Designing a nanobody against a DUF465 protein

The surface this nanobody covers on its target, a DUF465 domain-containing protein from Hyphomonas, is mostly helical. Small alanines and larger nonpolar side chains lie among polar and charged residues, with a loop alongside.

Target sequence: MPPSFQVLIGEFPEAFERILELESVDPDFARLAREYDSINAALQLFETSIDPMPASHQMDLRRRKTYLKHKISTRLAA

Starting nanobody: QVQLQESGGGLVQAGGSLRLSCAASGSTSNIYMVGWYRQAPGKLRELVAAIYTGGLTYYADSVKGRFTISRDNAKNTVYLQMNSLKAEDTAVYYCNARTQRGGGNYSYWGQGTQVTVSS

The two are predicted to dock like this:
Amino acid sequence: MPPSFQVLIGEFPEAFERILELESVDPDFARLAREYDSINAALQLFETSIDPMPASHQMDLRRRKTYLKHKISTRLAA
Amino acid sequence: QVQLQESGGGLVQAGGSLRLSCAASGSTSNIYMVGWYRQAPGKLRELVAAIYTGGLTYYADSVKGRFTISRDNAKNTVYLQMNSLKAEDTAVYYCNARTQRGGGNYSYWGQGTQVTVSS
């Protein structure tokens, strides 16, 4: 399993095969999944406090995460 | 495995403009974020602006409306357009790139470029 999708698969475990299929055949879904991973990487890195994140920046990242999760969930239900 | 080269710093009068460039080379395809940080003498380094792969941007309150971050993917270069410069913008500006590859999350820094705003 590619490490780059571990967070997404953990949040939608029942959709594992659907995630892999869409990533391979739908460039728009692949783009959404990549951005979701990147946002989670940024939040995880900043949460370790090595590079403290301004509260407004963290809020922006969390808002973007919620938006992306919704878009991904909608694509998986289709 | 990412090298960053900043350029575009210099001396400018208050109210003037500068454009900083951060050119990336090496294994650049996994860059998910590029940020501009600045550090003035006696102060902590602070994040000024950032741009993410999906287009999300961030600006510190002190620079909103005056600074614009942008990206040219064909040149692997991120720009910071700094308008309406003030004396308090005087600092060394550093480019930071973050990559996610395999199981790793990596951070790379440039050497910095000096911006000096005279009153």

At the start, binder Tyr32 in CDR1 rests on target Ser38, Ala41 and Ala42. In CDR2, binder Tyr52 touches target Ala42 and Leu61 and hydrogen-bonds to target His57, while binder Arg98 in CDR3 lies against target Leu45 and Phe46. Numbering runs sequentially along each chain rather than by an antibody scheme. All structures and binding effects here are computed predictions, not experimental measurements.

The first candidate carries Tyr32→Met, which is predicted to stabilize the complex. Where the tyrosine covers target Ser38, Ala41 and Ala42, the methionine reaches target Leu45. The binder shifts, bringing its Met33 and Tyr52 against target Phe46. A flexible, nonpolar side chain may help it settle onto this hydrophobic patch. This becomes the best design so far.

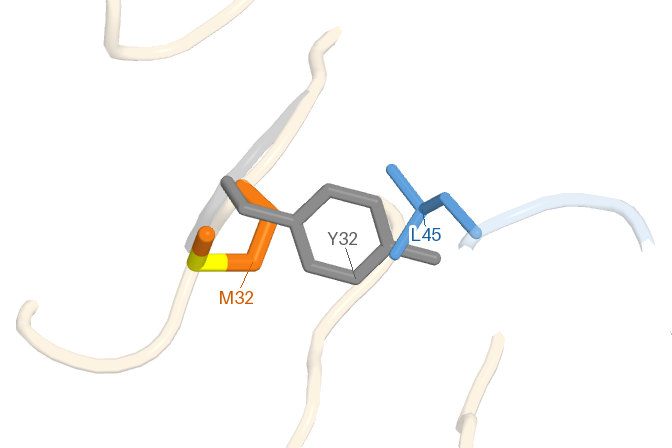
Tyr32→Met beside target Leu45, with the old binder laid onto the new pose; old side chains are gray, new ones orange and target residues blue. The close-ups each come from a single predicted structure, whose polar contacts are dashed; the text follows the consensus of the predictions, so the two can differ.

Adding Leu56→Phe/Tyr58→Ser makes predicted binding stronger. The leucine touches target Leu61, whereas the phenylalanine, in a shifted pose, spreads across target Glu35, Ser38, Ile39, Arg64 and Leu68. The serine gives up the tyrosine's contact with target Pro54 but hydrogen-bonds to target His57, as the backbone of binder Leu47 now does too. A smaller residue may let the framework approach, though either mutation could drive the gain. Both are carried forward.

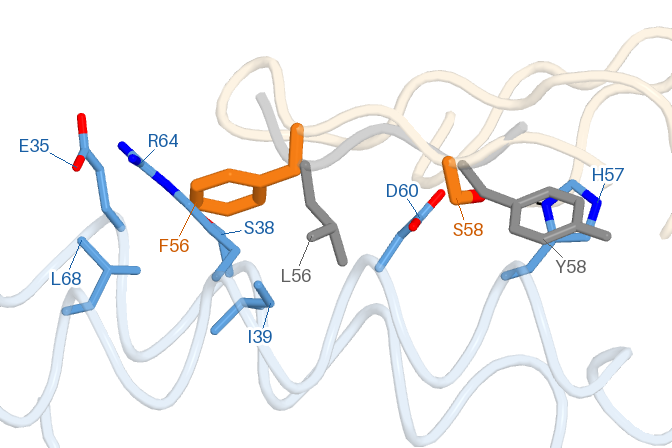
Leu56→Phe/Tyr58→Ser near target Ile39, His57 and Arg64, with the old binder laid onto the new pose.

Tyr52→His is predicted to destabilize the complex greatly. In the best design so far, the tyrosine spans target Ala42 and Leu61; with histidine, the binder cannot be placed reliably. The smaller, more polar ring probably covers these nonpolar residues poorly. The binder keeps Tyr52.

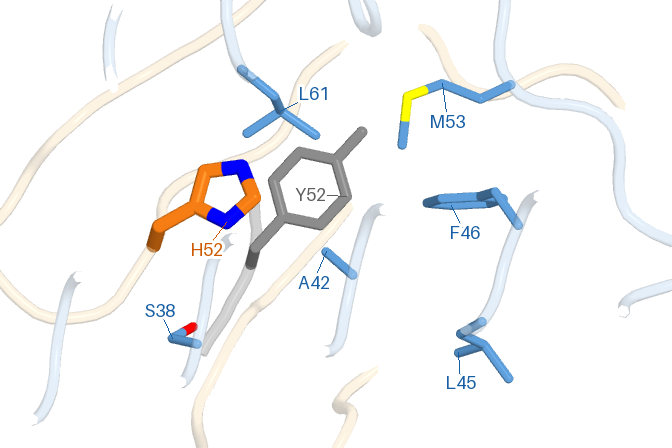
Tyr52→His among target Ala42, Phe46 and Leu61.

With Ser58→Tyr/Arg98→Gln/Arg101→Leu, predicted binding is much weaker. No dependable pose emerges. The mutations remove the serine that bonds to target His57 and binder Arg98, which forms a salt bridge with target Asp51; binder Arg101 has no lasting contact to lose. Their effects cannot be separated, and none is kept.

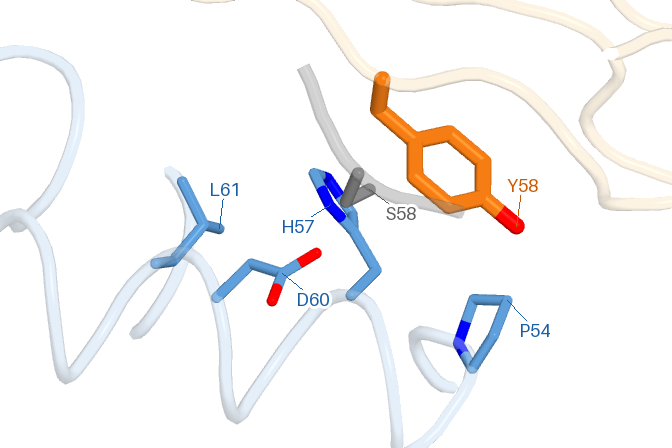
Ser58→Tyr with target Pro54, His57, Asp60 and Leu61.

The next candidate, Gly55→Asp/Arg98→Val/Gln100→Arg, is predicted to stabilize the complex greatly. Binder Gln100 has no steady partner, but its replacement lies along target Pro3 and Ala41 and forms a salt bridge with target Asp37. Binder position 98 trades target Phe46 and the Asp51 salt bridge for nonpolar contact with target Leu45. Neither glycine nor aspartate at binder position 55 holds a contact.

The pose also moves, setting binder Met32 over target Ser38 and Ala41, and binder Phe56 against target Asp60, Leu61 and Arg64. The new charge pair and the valine's fit are plausible contributors, although this candidate isolates neither. It becomes the best design so far.

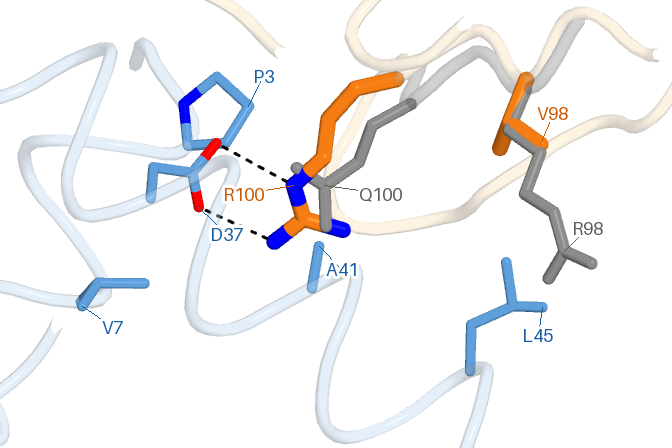
Gln100→Arg and Arg98→Val near target Pro3, Asp37 and Leu45, with the old binder laid onto the new pose.

Met32→Tyr/Ser58→Tyr restores starting residues, and predicted binding becomes far weaker. Binder Tyr32 touches the same target residues as the methionine, while binder Tyr58 hydrogen-bonds to target Ser56 instead of His57. The binder shifts, and its framework residues Leu44 and Arg45 lose hold of target Pro52 and Asp51 in the loop. That loss may matter more than the local changes. Neither mutation is kept.

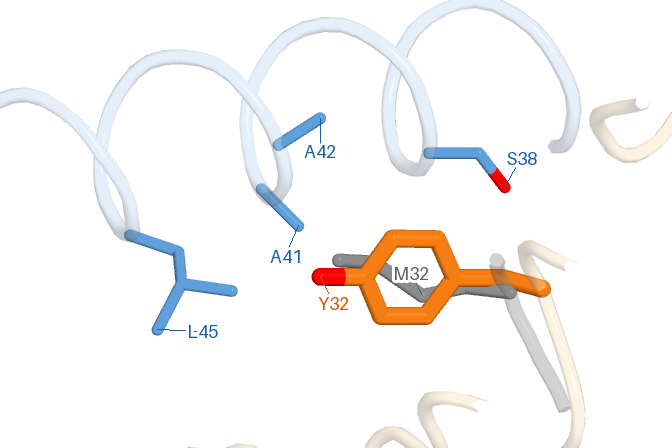
Met32→Tyr beside target Ser38, Ala41, Ala42 and Leu45.

Met32→Thr/Thr53→Pro/Phe56→Trp is predicted to destabilize the complex. The shorter residue at binder position 32 retains target Ser38 but misses Ala41 and Ala42. Proline lacks the hydroxyl of binder Thr53, and the hydrogen bond to target Ser38 disappears. The tryptophan adds target Ile39 to the phenylalanine's contacts, apparently without making up for the losses. The best design so far stands.

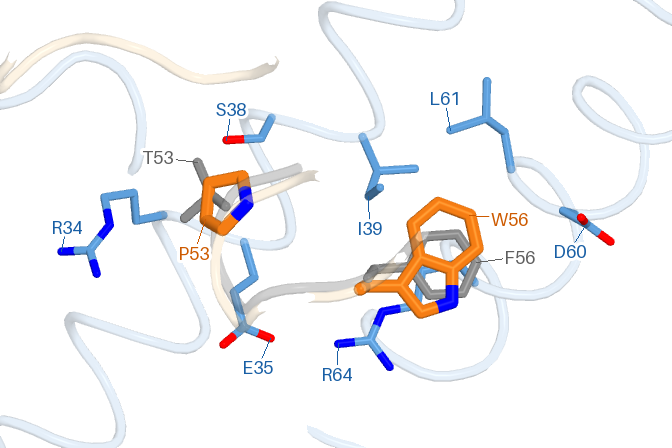
Phe56→Trp and Thr53→Pro with target Ser38, Ile39, Leu61 and Arg64.

For Tyr52→Ser/Tyr59→Pro/Arg100→His, predicted binding is much weaker. The pose is too uncertain to read, so only the old contacts offer clues. Serine is probably too small to replace the ring on target Ala42, Phe46 and Leu61; proline could disturb the backbone hydrogen bond to target Ser56; and histidine, mostly neutral, is a poor partner for target Asp37. The candidate is set aside.

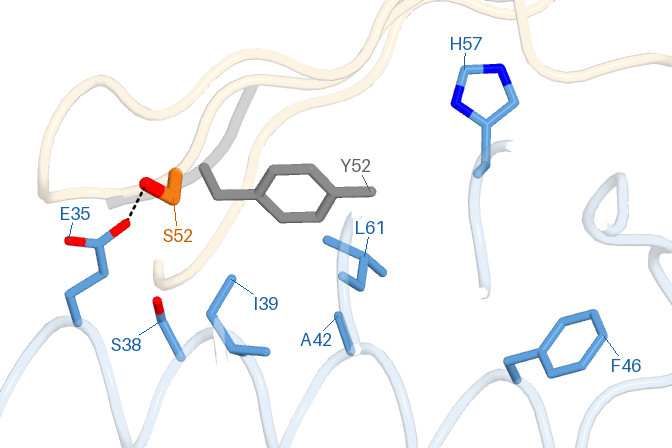
Tyr52→Ser among target Ala42, Phe46, His57 and Leu61.

Val98→Arg/Asn105→Gln weakens predicted binding. The arginine leaves target Leu45 and recovers target Phe46 and the salt bridge to Asp51. The glutamine hydrogen-bonds to the backbone of target Leu45, a residue the asparagine only grazes. Elsewhere, however, binder Met32 loses target Ser38, binder Thr53 loses its hydrogen bond to that serine, and binder Tyr52 leaves target Phe46. Attractive local gains seem to come at the expense of the wider fit, and the pair is dropped.

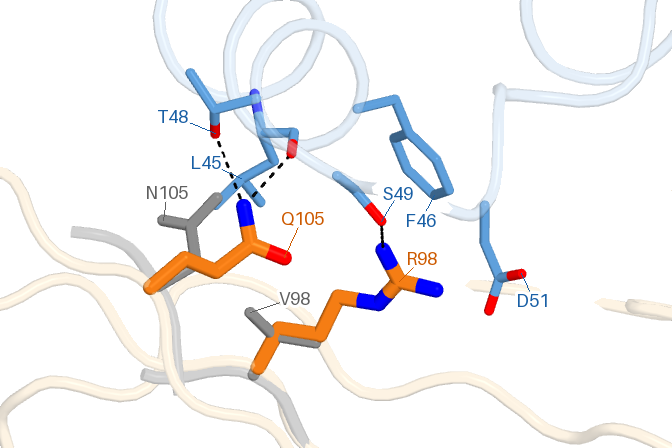
Val98→Arg/Asn105→Gln near target Leu45, Phe46 and Asp51, with the old binder laid onto the new pose.

On its own, Tyr59→Met is predicted to destabilize the complex severely. The backbone hydrogen bond to target Ser56 survives, and another forms to target Asp60, so the local contacts do not explain the result. More distant losses may contribute: binder Met32 leaves target Ser38, binder Leu44 leaves target Pro52, and the salt bridge from binder Arg45 to target Asp51 breaks. The tyrosine stays.

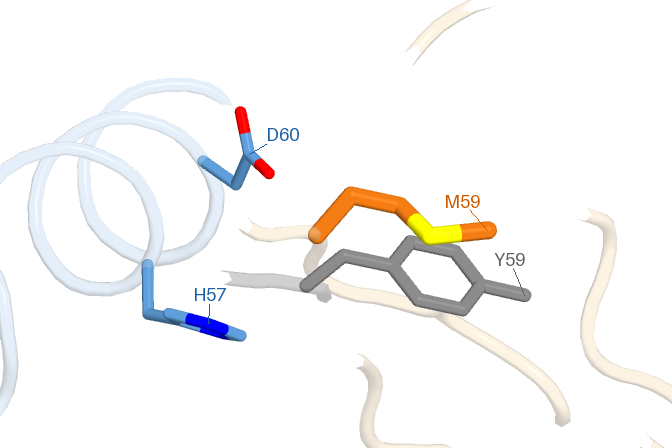
Tyr59→Met beside target His57 and Asp60.

Ser58→Phe/Tyr59→His gives far weaker predicted binding. The phenylalanine still touches target His57 but has no hydroxyl to bond with it, and binder position 59 loses its backbone hydrogen bond to target Ser56. Binder Leu47 also parts from target Phe46 and Met53, suggesting that the neighboring framework no longer sits as closely. Neither mutation goes forward.

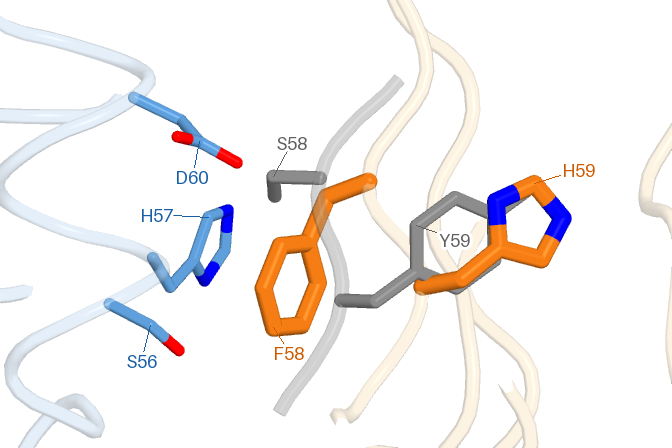
Ser58→Phe/Tyr59→His with target Ser56, His57 and Asp60.

The combination Tyr52→Thr/Thr53→Pro/Phe56→Trp is predicted to destabilize the complex greatly. Binder position 52 abandons target Ala42, Phe46 and Leu61 for a hydrogen bond to target Glu35. The proline only brushes target Glu35 and Ser38, while the tryptophan again adds target Ile39. A polar contact is probably poor compensation for the tyrosine's nonpolar coverage, though the accompanying mutations may share the cost. The best design so far is unchanged.

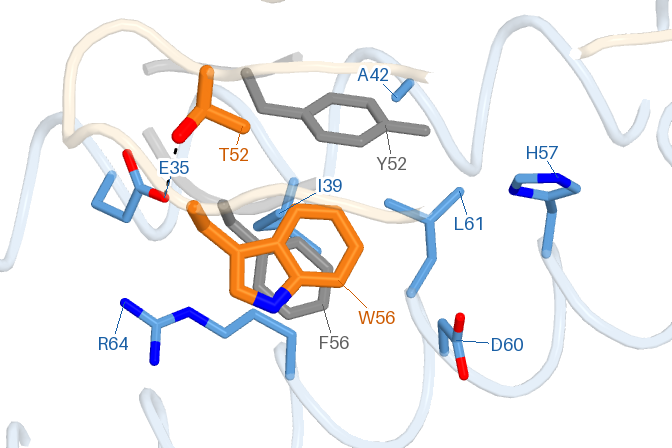
Phe56→Trp and Tyr52→Thr near target Glu35, Ile39, Ala42 and Leu61.

With Phe56→Gln/Ser58→Leu/Arg100→Leu, predicted binding is much weaker. The binder finds no convincing placement. It gives up the ring against target Leu61 and Arg64, the hydroxyl beside target His57 and the charge facing target Asp37 all at once, so no single loss can be blamed. These mutations are discarded.

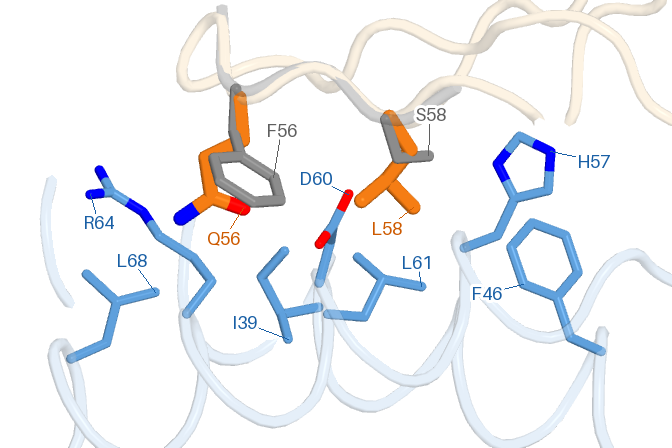
Phe56→Gln and Ser58→Leu near target His57, Leu61 and Arg64, with the candidate laid onto the earlier design's pose.

Ser58→Tyr alone is predicted to destabilize the complex sharply. The ring touches target His57 without the serine's hydrogen bond. Binder Tyr52 picks up a bond to that histidine, but binder Met33 and Leu47 lose target Phe46, and binder Leu44 loses target Pro52. Here the substitution is isolated, and the likely lesson fits the phenylalanine and leucine candidates too: this site suits a small, polar side chain. The serine remains.

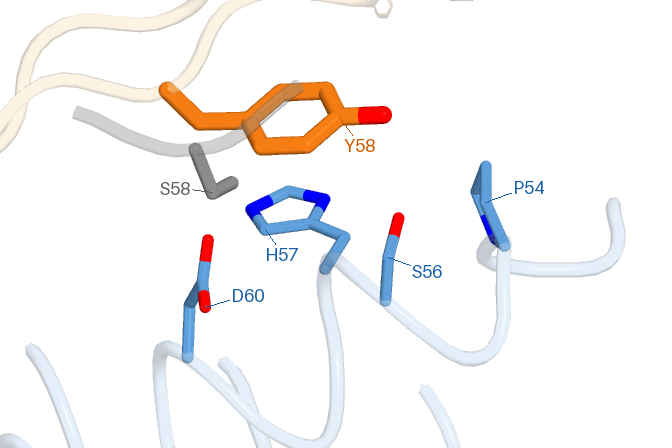
Ser58→Tyr beside target Pro54, Ser56, His57 and Asp60.

Ser58→Tyr/Arg100→His/Asn105→Leu leaves predicted binding far weaker. There is no trustworthy pose from which to read new contacts. The tyrosine is already costly by itself, and removing the arginine that pairs with target Asp37 may add to that. The effect of replacing binder Asn105, which only skims target Ala41 and Leu45, is unclear. None is adopted.

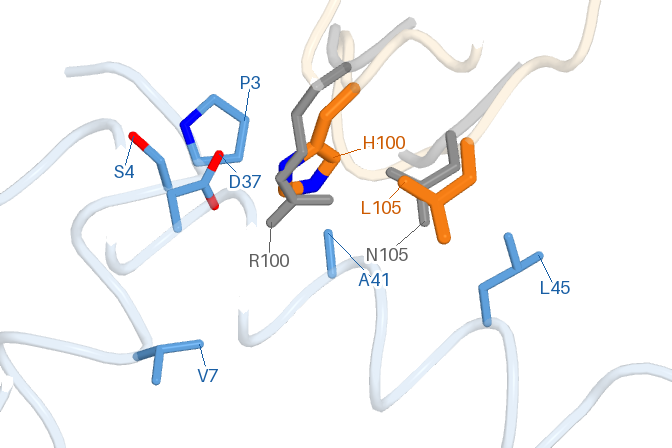
Arg100→His and Asn105→Leu with target Pro3, Asp37, Ala41 and Leu45.

Tyr59→Trp/Arg100→Ala is predicted to destabilize the complex greatly. The tryptophan's backbone keeps the hydrogen bond to target Ser56 and adds bonds to target His57 and Asp60. The alanine, however, retains none of the arginine's contacts with target Pro3, Asp37 and Ala41, and binder Tyr52 slips off target Phe46. The missing salt bridge is a plausible cause, but replacing binder Tyr59 with methionine is costly alone, so the tryptophan may matter as well. The pair is not kept.

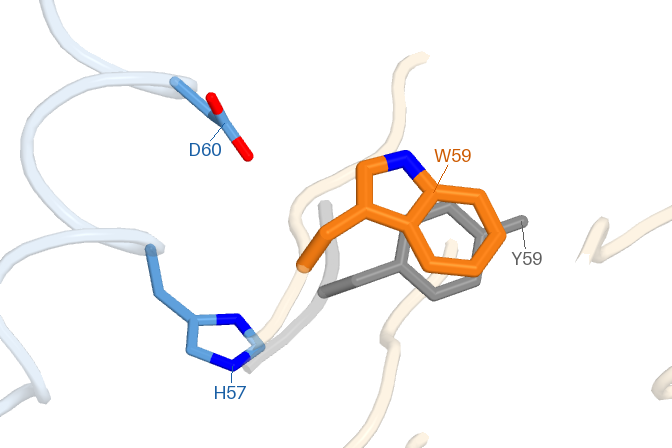
Tyr59→Trp beside target His57 and Asp60.

The best design overall carries Tyr32→Met/Gly55→Asp/Leu56→Phe/Tyr58→Ser/Arg98→Val/Gln100→Arg. Its predicted binding is far stronger than that of the starting nanobody, and its interface is modelled with confidence.

Final nanobody: QVQLQESGGGLVQAGGSLRLSCAASGSTSNIMMVGWYRQAPGKLRELVAAIYTGDFTSYADSVKGRFTISRDNAKNTVYLQMNSLKAEDTAVYYCNAVTRRGGGNYSYWGQGTQVTVSS

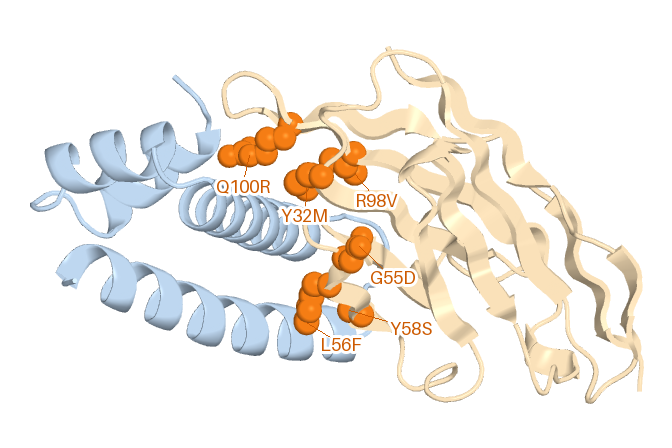
The whole final complex, with the target pale blue, the binder pale orange and side chains that differ from the start as orange spheres.

Against this target, the predictions favor a binder that covers the nonpolar helical surface and meets the polar residues around it. Binder Tyr52 supplies a large ring over target Ala42, Phe46 and Leu61, flexible binder Met32 lies over target Ser38, Ala41 and Ala42, and small binder Ser58 hydrogen-bonds to target His57. Single mutations support each of these choices, and also tyrosine at binder position 59, although its contacts do not reveal why.

With evidence only from combined mutations, the predictions also favor an aromatic binder Phe56 against target Leu61 and Arg64, a hydrogen-bonding binder Thr53 at target Ser38, a compact nonpolar binder Val98 on target Leu45, and a long, positive binder Arg100 reaching target Asp37. They disfavor shrinking binder position 52, adding bulk at 58, and combinations that put proline at 53 or remove the charge at 100. They also argue against gaining a local bond while loosening the rest of the interface, particularly the hold of binder Leu44, Arg45 and Leu47 on the target's loop.